The surface this binder covers is a mostly helical face of a zinc finger DksA/TraR C4-type domain-containing protein from the Parcubacteria group. It combines a largely uncharged stretch of helix with a region where nonpolar side chains lie among charged ones. The binder is an 87-residue minibinder. All structures here are models, and every verdict on binding is a prediction drawn from them rather than a measurement.

Target sequence: MSITIFSKKKKMDKKNLKEFQDLLEKEKKELEDKINELNSQEKNMAIKTPDFMALEDSSVEADEVEELNNLLSLKSVWENNLYRIEQALERIKKGTYGICEECGELIEIERLKIEPAAQICTKCIKKKNKKTA

Starting binder: NNDSGSARRFIQQMLASLERLRDELSMLIIALAADDDDDDDADDDDDIIAALQRLITRINRVNSVRQFEKVSKAASDLIAKVRRRRQ

In silico complex, binder last:
Amino acid sequence: MSITIFSKKKKMDKKNLKEFQDLLEKEKKELEDKINELNSQEKNMAIKTPDFMALEDSSVEADEVEELNNLLSLKSVWENNLYRIEQALERIKKGTYGICEECGELIEIERLKIEPAAQICTKCIKKKNKKTA
Amino acid sequence: NNDSGSARRFIQQMLASLERLRDELSMLIIALAADDDDDDDADDDDDIIAALQRLITRINRVNSVRQFEKVSKAASDLIAKVRRRRQ
């Protein structure tokens, strides 16, 4: 009778879960390649500006400090994206992938198709936006 | 002086901004897709959806502070344009 109605909260289909896992692993590899390239750029800067990473490098110009800060900011963006992807893959292993961190409901499949590492559903995004209005 | 604190604060603000932009762009794509059966033809919505998706791709592929600034402005401009059209 009503058991089916109360079980309408569904786990994500295994086929969709596999597709999201494959996509996340592909994006992980792409980000790892980009981070490796950025790490090479940091080494090239260190070669051109010796003692760049040395302790007490008072000889470093303000321009070079700004350039290092720009590289660190970019590296942080890609490392944060990689972290988000790794969290999503871990949730797949635990069986919690696609569950909204704010309300505990399933995240819309269409949102996950657009943003596989999404952590909150559109309803919770709307609530956050109305609070800031 | 306070360079490491300022750099950390800038990084945190940039990461938060990118996350918020992703969420807003994704929400608009879903809302537009839900409306495609309505009064007007969905062709304009499909073009807007493609542009929103392209911005999400650009956000995920940011590789410089200059690109971050450009994508943030482009995303803010498109979000405002979409919201005006939906009124």

At the outset, the binder's first helix spans both regions. Its Ile11, Met14, Leu15 and Leu18 cover the target's Ser73, Val77 and Asn80. Farther along, its Asp23, Ser26, Met27, Ile29 and Ile30 meet the target between Glu110 and Lys126, while a binder loop reaches the target's Leu74 and Trp78. Each step makes one or more swaps in the binder and is compared with the working design, the best so far.

The first step, M27F, underperforms in silico. Met27 rests against the target's Ile125 and Lys126, whereas the phenylalanine variant cannot be placed reliably. A rigid ring may fit poorly where a flexible chain can settle. The swap is dropped.

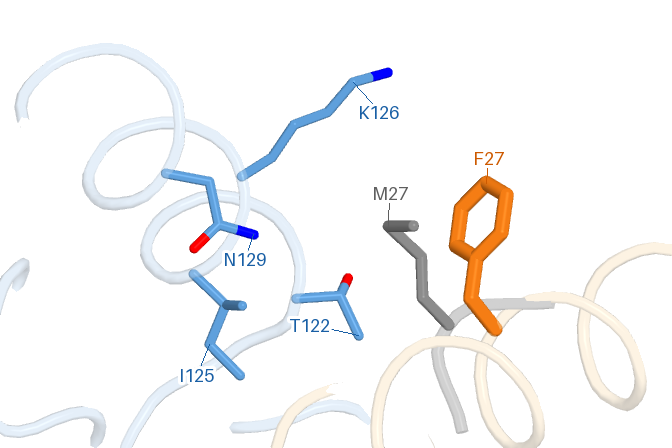
M27F near the target's Thr122, Ile125, Lys126 and Asn129, with the old side chain gray, the new one orange and target residues blue. In every panel, a dashed line is a polar contact in that particular model; the text counts only contacts that most of the models share.

Combining L15E, L18Q, I29V and R61H brings a predicted loss. Leu15 and Leu18 cover the target's Val77, Ile29 meets its Ile114, and Arg61 sits near its similarly charged Lys34. The variant's position is uncertain. Polar groups beside Val77 are a plausible cost, but the four effects cannot be separated, and none of the swaps is kept.

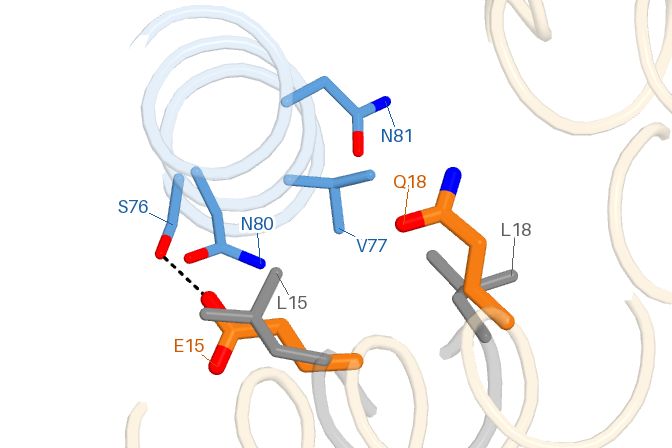
L15E and L18Q beside the target's Ser76, Val77, Asn80 and Asn81.

A7P makes no appreciable difference to the prediction. Alanine and proline both just graze the target's Asn69, so there is apparently little to gain or lose. Ala7 stays.

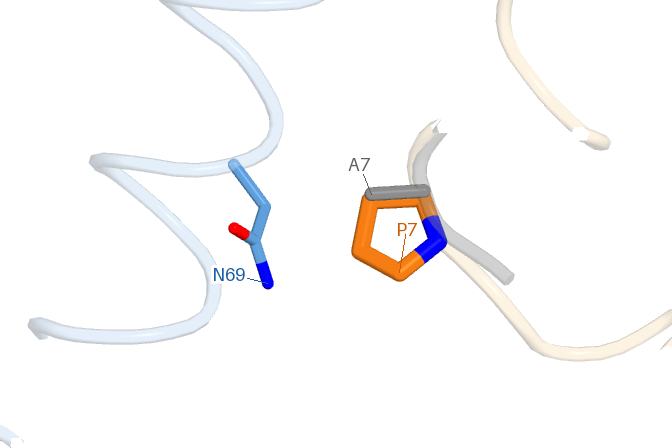
A7P beside the target's Asn69.

With I30Y, the binder underperforms in silico. Ile30 lies against the target's Glu110 and Arg111, whose side chains offer nonpolar stems beneath their charged tips. Tyrosine yields no dependable model of the complex, perhaps because its ring is too large here. Isoleucine is retained.

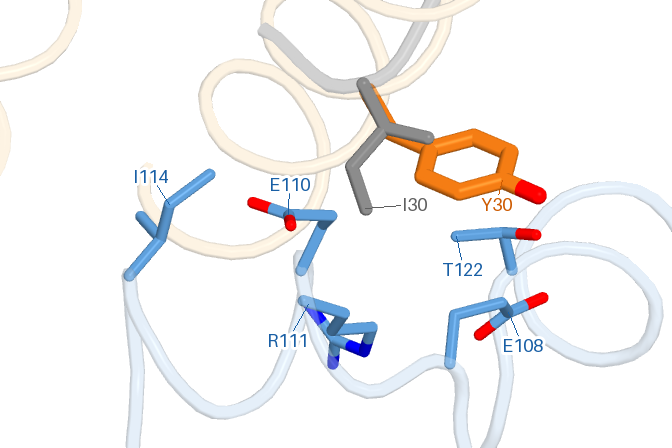
I30Y among the target's Glu110, Arg111, Ile114 and Thr122.

The next step joins L18A, R22Y, R61H and N63M, for a predicted loss. It shortens a side chain touching the target's Val77, removes Arg22's salt bridge to the target's Glu115, and alters loop residues near its Lys34 and Leu74. With no trustworthy placement, the loss cannot be traced to one swap. The working design stands.

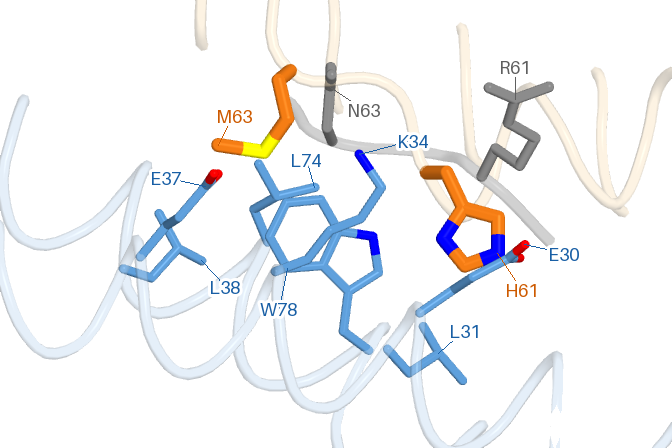
R61H and N63M near the target's Glu30, Lys34, Leu74 and Trp78.

Together, F10Q, L15A, R20D and N60D also underperform in silico, and are discarded. Of the four original residues, only Leu15 makes substantial contact, with the target's Val77 and Asn80. Trimming it is a reasonable suspect, though the variant's docking is too uncertain to confirm this.

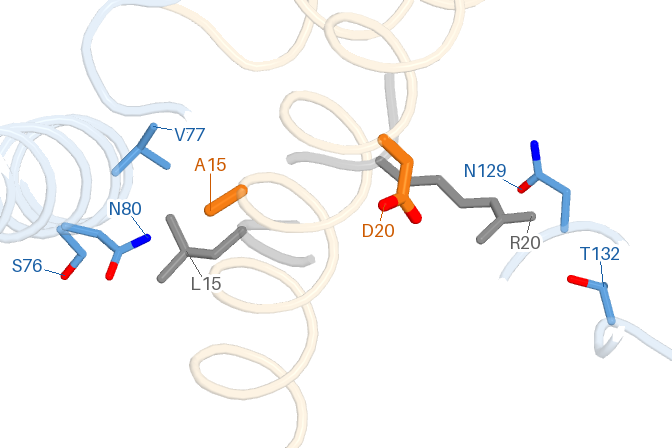
L15A and R20D with the target's Val77, Asn80 and Asn129.

A33R delivers a predicted gain. Ala33 has no lasting contact with the target, but the long, positive arginine forms a salt bridge with the target's Glu110. This probably extends the interface by a turn of helix, and Arg33 joins the working design.

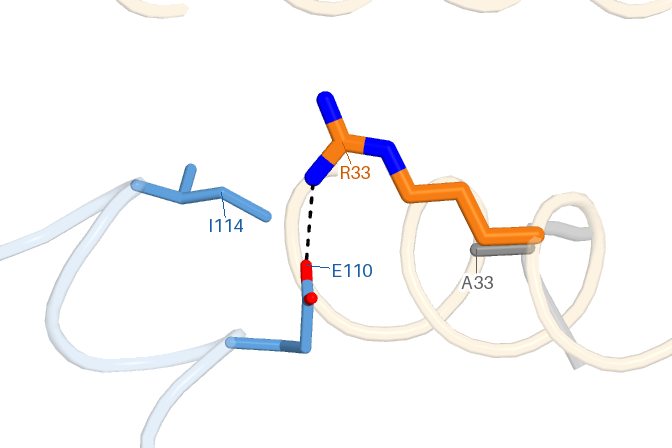
A33R near the target's Glu110 and Ile114.

A predicted loss follows E24K. Glu24 hydrogen-bonds to the target's Asn129, and the lysine variant finds no convincing placement. Reversing the charge may be costly beside this lysine-rich stretch of the target. Glu24 remains.

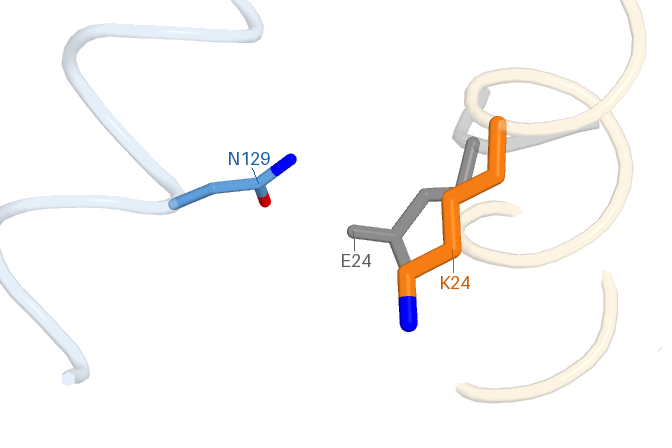
E24K beside the target's Asn129.

V62L outperforms the working design in silico by a wide margin. This loop residue keeps its backbone hydrogen bond to the target's Trp78, and the longer leucine also reaches the target's Val77. Nearby, the binder's Asn60 gains a hydrogen bond to the target's Glu115 and its Val65 meets the target's Asn70, while its Asn63 leaves the target's Leu74. The benefit may therefore come from a reseated loop as well as added nonpolar contact. Leu62 is carried forward.

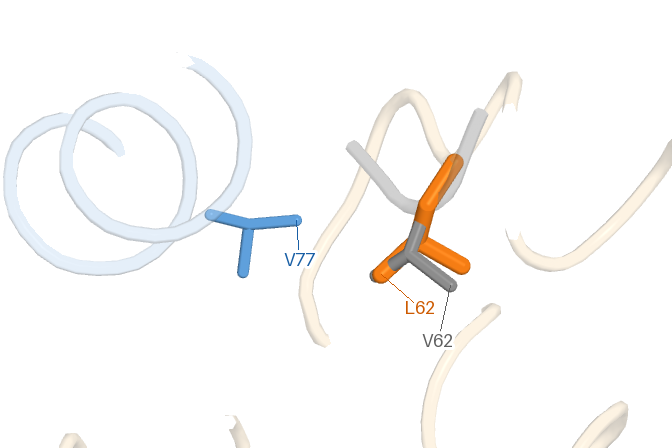
V62L beside the target's Val77.

The set I11V, M27L, R54G and R61H gives a predicted gain. Val11 preserves contact with the target's Ser73, and Leu27 lies against its Thr122, Ile125 and Lys126, as Met27 does by this stage. Position 54 has no stable contact either way. His61 brushes the target's Glu30 and Lys34, with less positive charge than arginine near that lysine, and the binder's Ile30 adds contact with the target's Ile114. These modest shifts single out no cause, and all four swaps enter the working design.

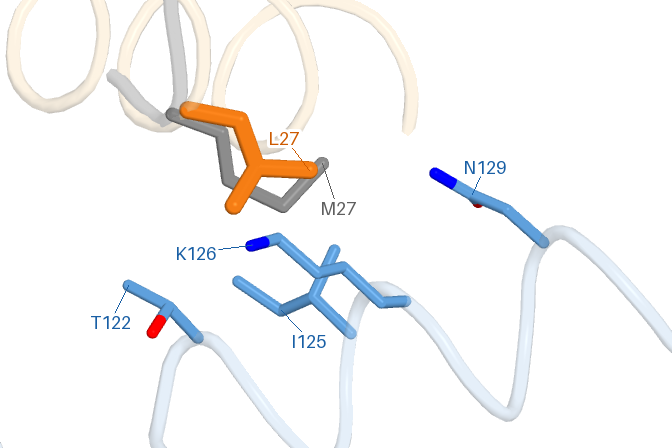
M27L among the target's Thr122, Ile125, Lys126 and Asn129.

The prediction is essentially unchanged by I56L. Both residues, equal in size and nonpolar, lean on the target's Glu115, suggesting that the branching matters little. Ile56 is kept.

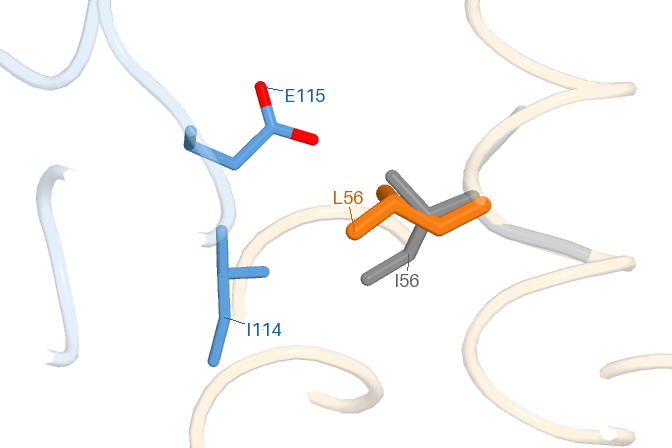
I56L beside the target's Ile114 and Glu115.

M14A, E19V, I30S and S64N together produce a large predicted loss. Met14 covers the target's Ser73 and Val77, Glu19 pairs with its Lys128, Ile30 meets its Glu110, Arg111 and Ile114, and Ser64 skims its Leu74. The variant has no reliable binding position. Shrinking nonpolar side chains in both regions at once may explain this, and the set is rejected.

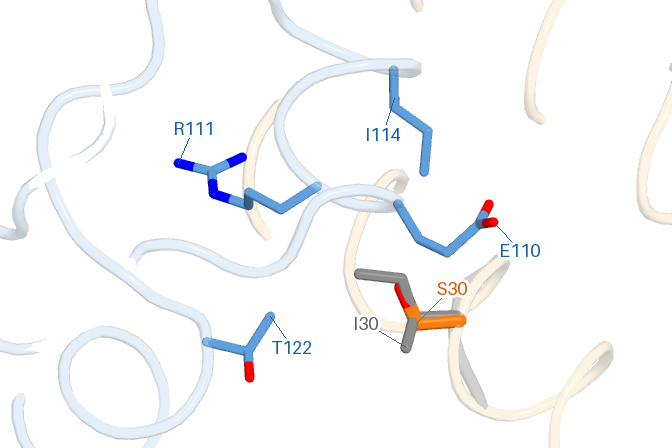
I30S, with the variant laid onto the earlier design's pose, near the target's Glu110, Arg111, Ile114 and Thr122.

On its own, L18Q underperforms in silico. Leucine sits firmly against the target's Val77, while glutamine only grazes Val77 and Asn81, and the binder's Met14 loses contact with the target's Ser73. A polar amide seems a poor partner for valine, which could also have contributed to the second step's loss. Leu18 stays.

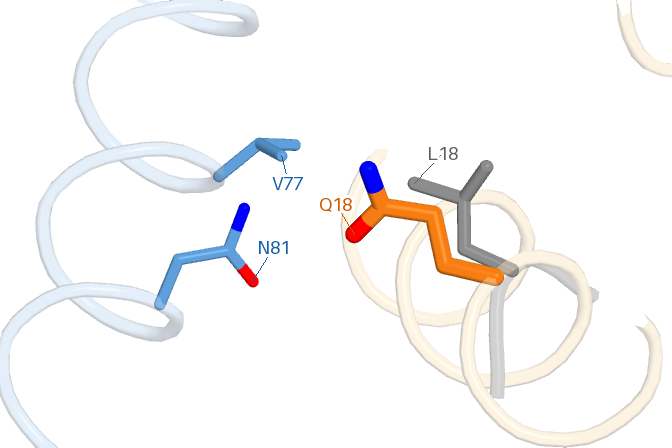
L18Q beside the target's Val77 and Asn81.

Making N2P, L15N, E24D and L25F at once leads to a large predicted loss. Asn15 still touches the target's Val77 and Asn80, but with a more polar surface. Asp24 forms a hydrogen bond to the target's Asn129, which Glu24 no longer holds at this stage, and positions 2 and 25 make no consistent contact. The binder's Met14 again slips off the target's Ser73. Asn15 is a possible culprit, although the contacts do not explain so large a loss. Nothing is carried forward.

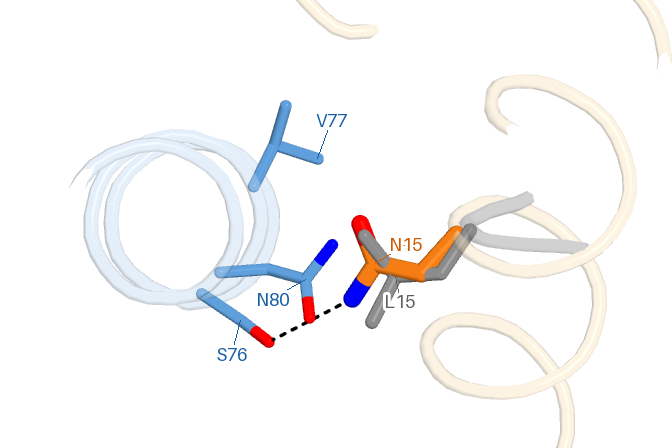
L15N beside the target's Ser76, Val77 and Asn80.

Tried on the present working design, A7P again comes out level in silico. Neither residue now holds a contact with the target, and proline may be tolerated because it lies near the start of the helix. Alanine remains.

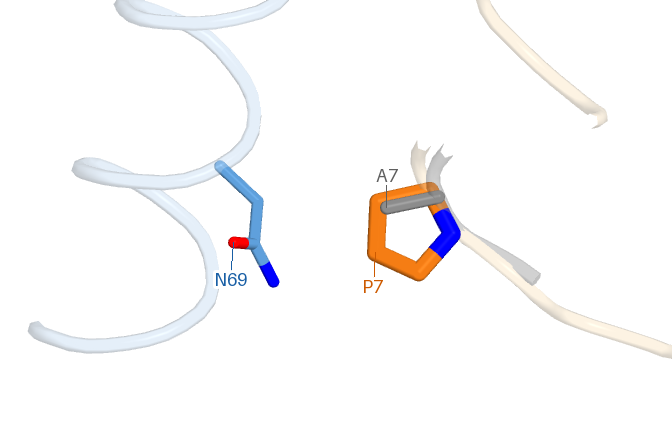
A7P on the updated working design, near the target's Asn69.

E19Q leaves the prediction about where it was. Glu19's salt bridge to the target's Lys128 disappears, and glutamine merely brushes the target's Arg84. That bridge apparently contributes little, as is common for charge pairs exposed to water. The working design keeps Glu19.

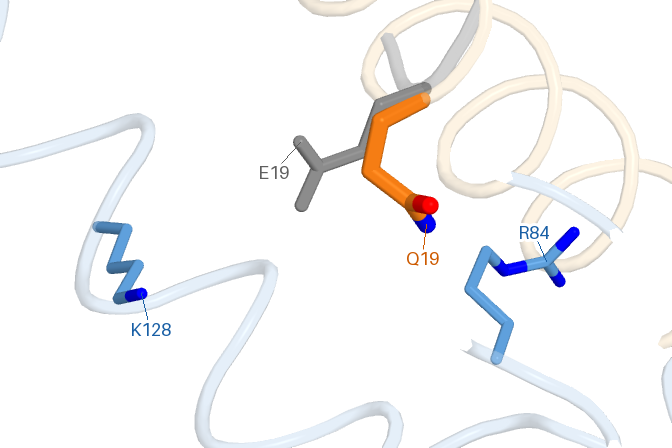
E19Q near the target's Arg84 and Lys128.

The best design overall thus carries I11V, M27L, A33R, R54G, R61H and V62L. It far outperforms the starting binder in silico, and its interface is modeled with confidence.

Final binder: NNDSGSARRFVQQMLASLERLRDELSLLIIALRADDDDDDDADDDDDIIAALQGLITRINHLNSVRQFEKVSKAASDLIAKVRRRRQ

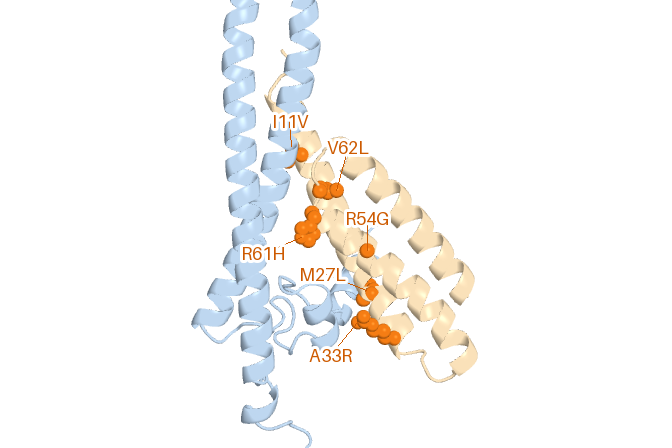
The whole final complex, with the target pale blue, the binder pale orange and side chains that differ from the start as orange spheres.

For this target, the predictions favor nonpolar cover around its Val77, supplied by the binder's Met14, Leu15 and Leu18, with Val11 beside the target's Ser73. The evidence is clearest for Leu18, since positions 14 and 15 change only in combinations. In the binder's loop, they strongly favor leucine over valine at 62. Its backbone bond to the target's Trp78 persists in the final model, though its contact with Val77 does not.

In the second region, the predictions favor medium-sized aliphatic side chains: leucine or methionine at binder position 27 against the target's Thr122, Ile125 and Lys126, and isoleucine at 30 against its Glu110, Arg111 and Ile114. Arginine at 33 supplies a useful partner for the target's Glu110. The binder's Asp23 and Ser26 bond to the target's Arg111, and its Ile29 meets Ile114, but their individual value is untested. Binder positions 7, 19 and 56 tolerate the single swaps tried. The models argue against aromatic rings at 27 and 30, lysine at 24, and polar or shortened side chains over the target's Val77.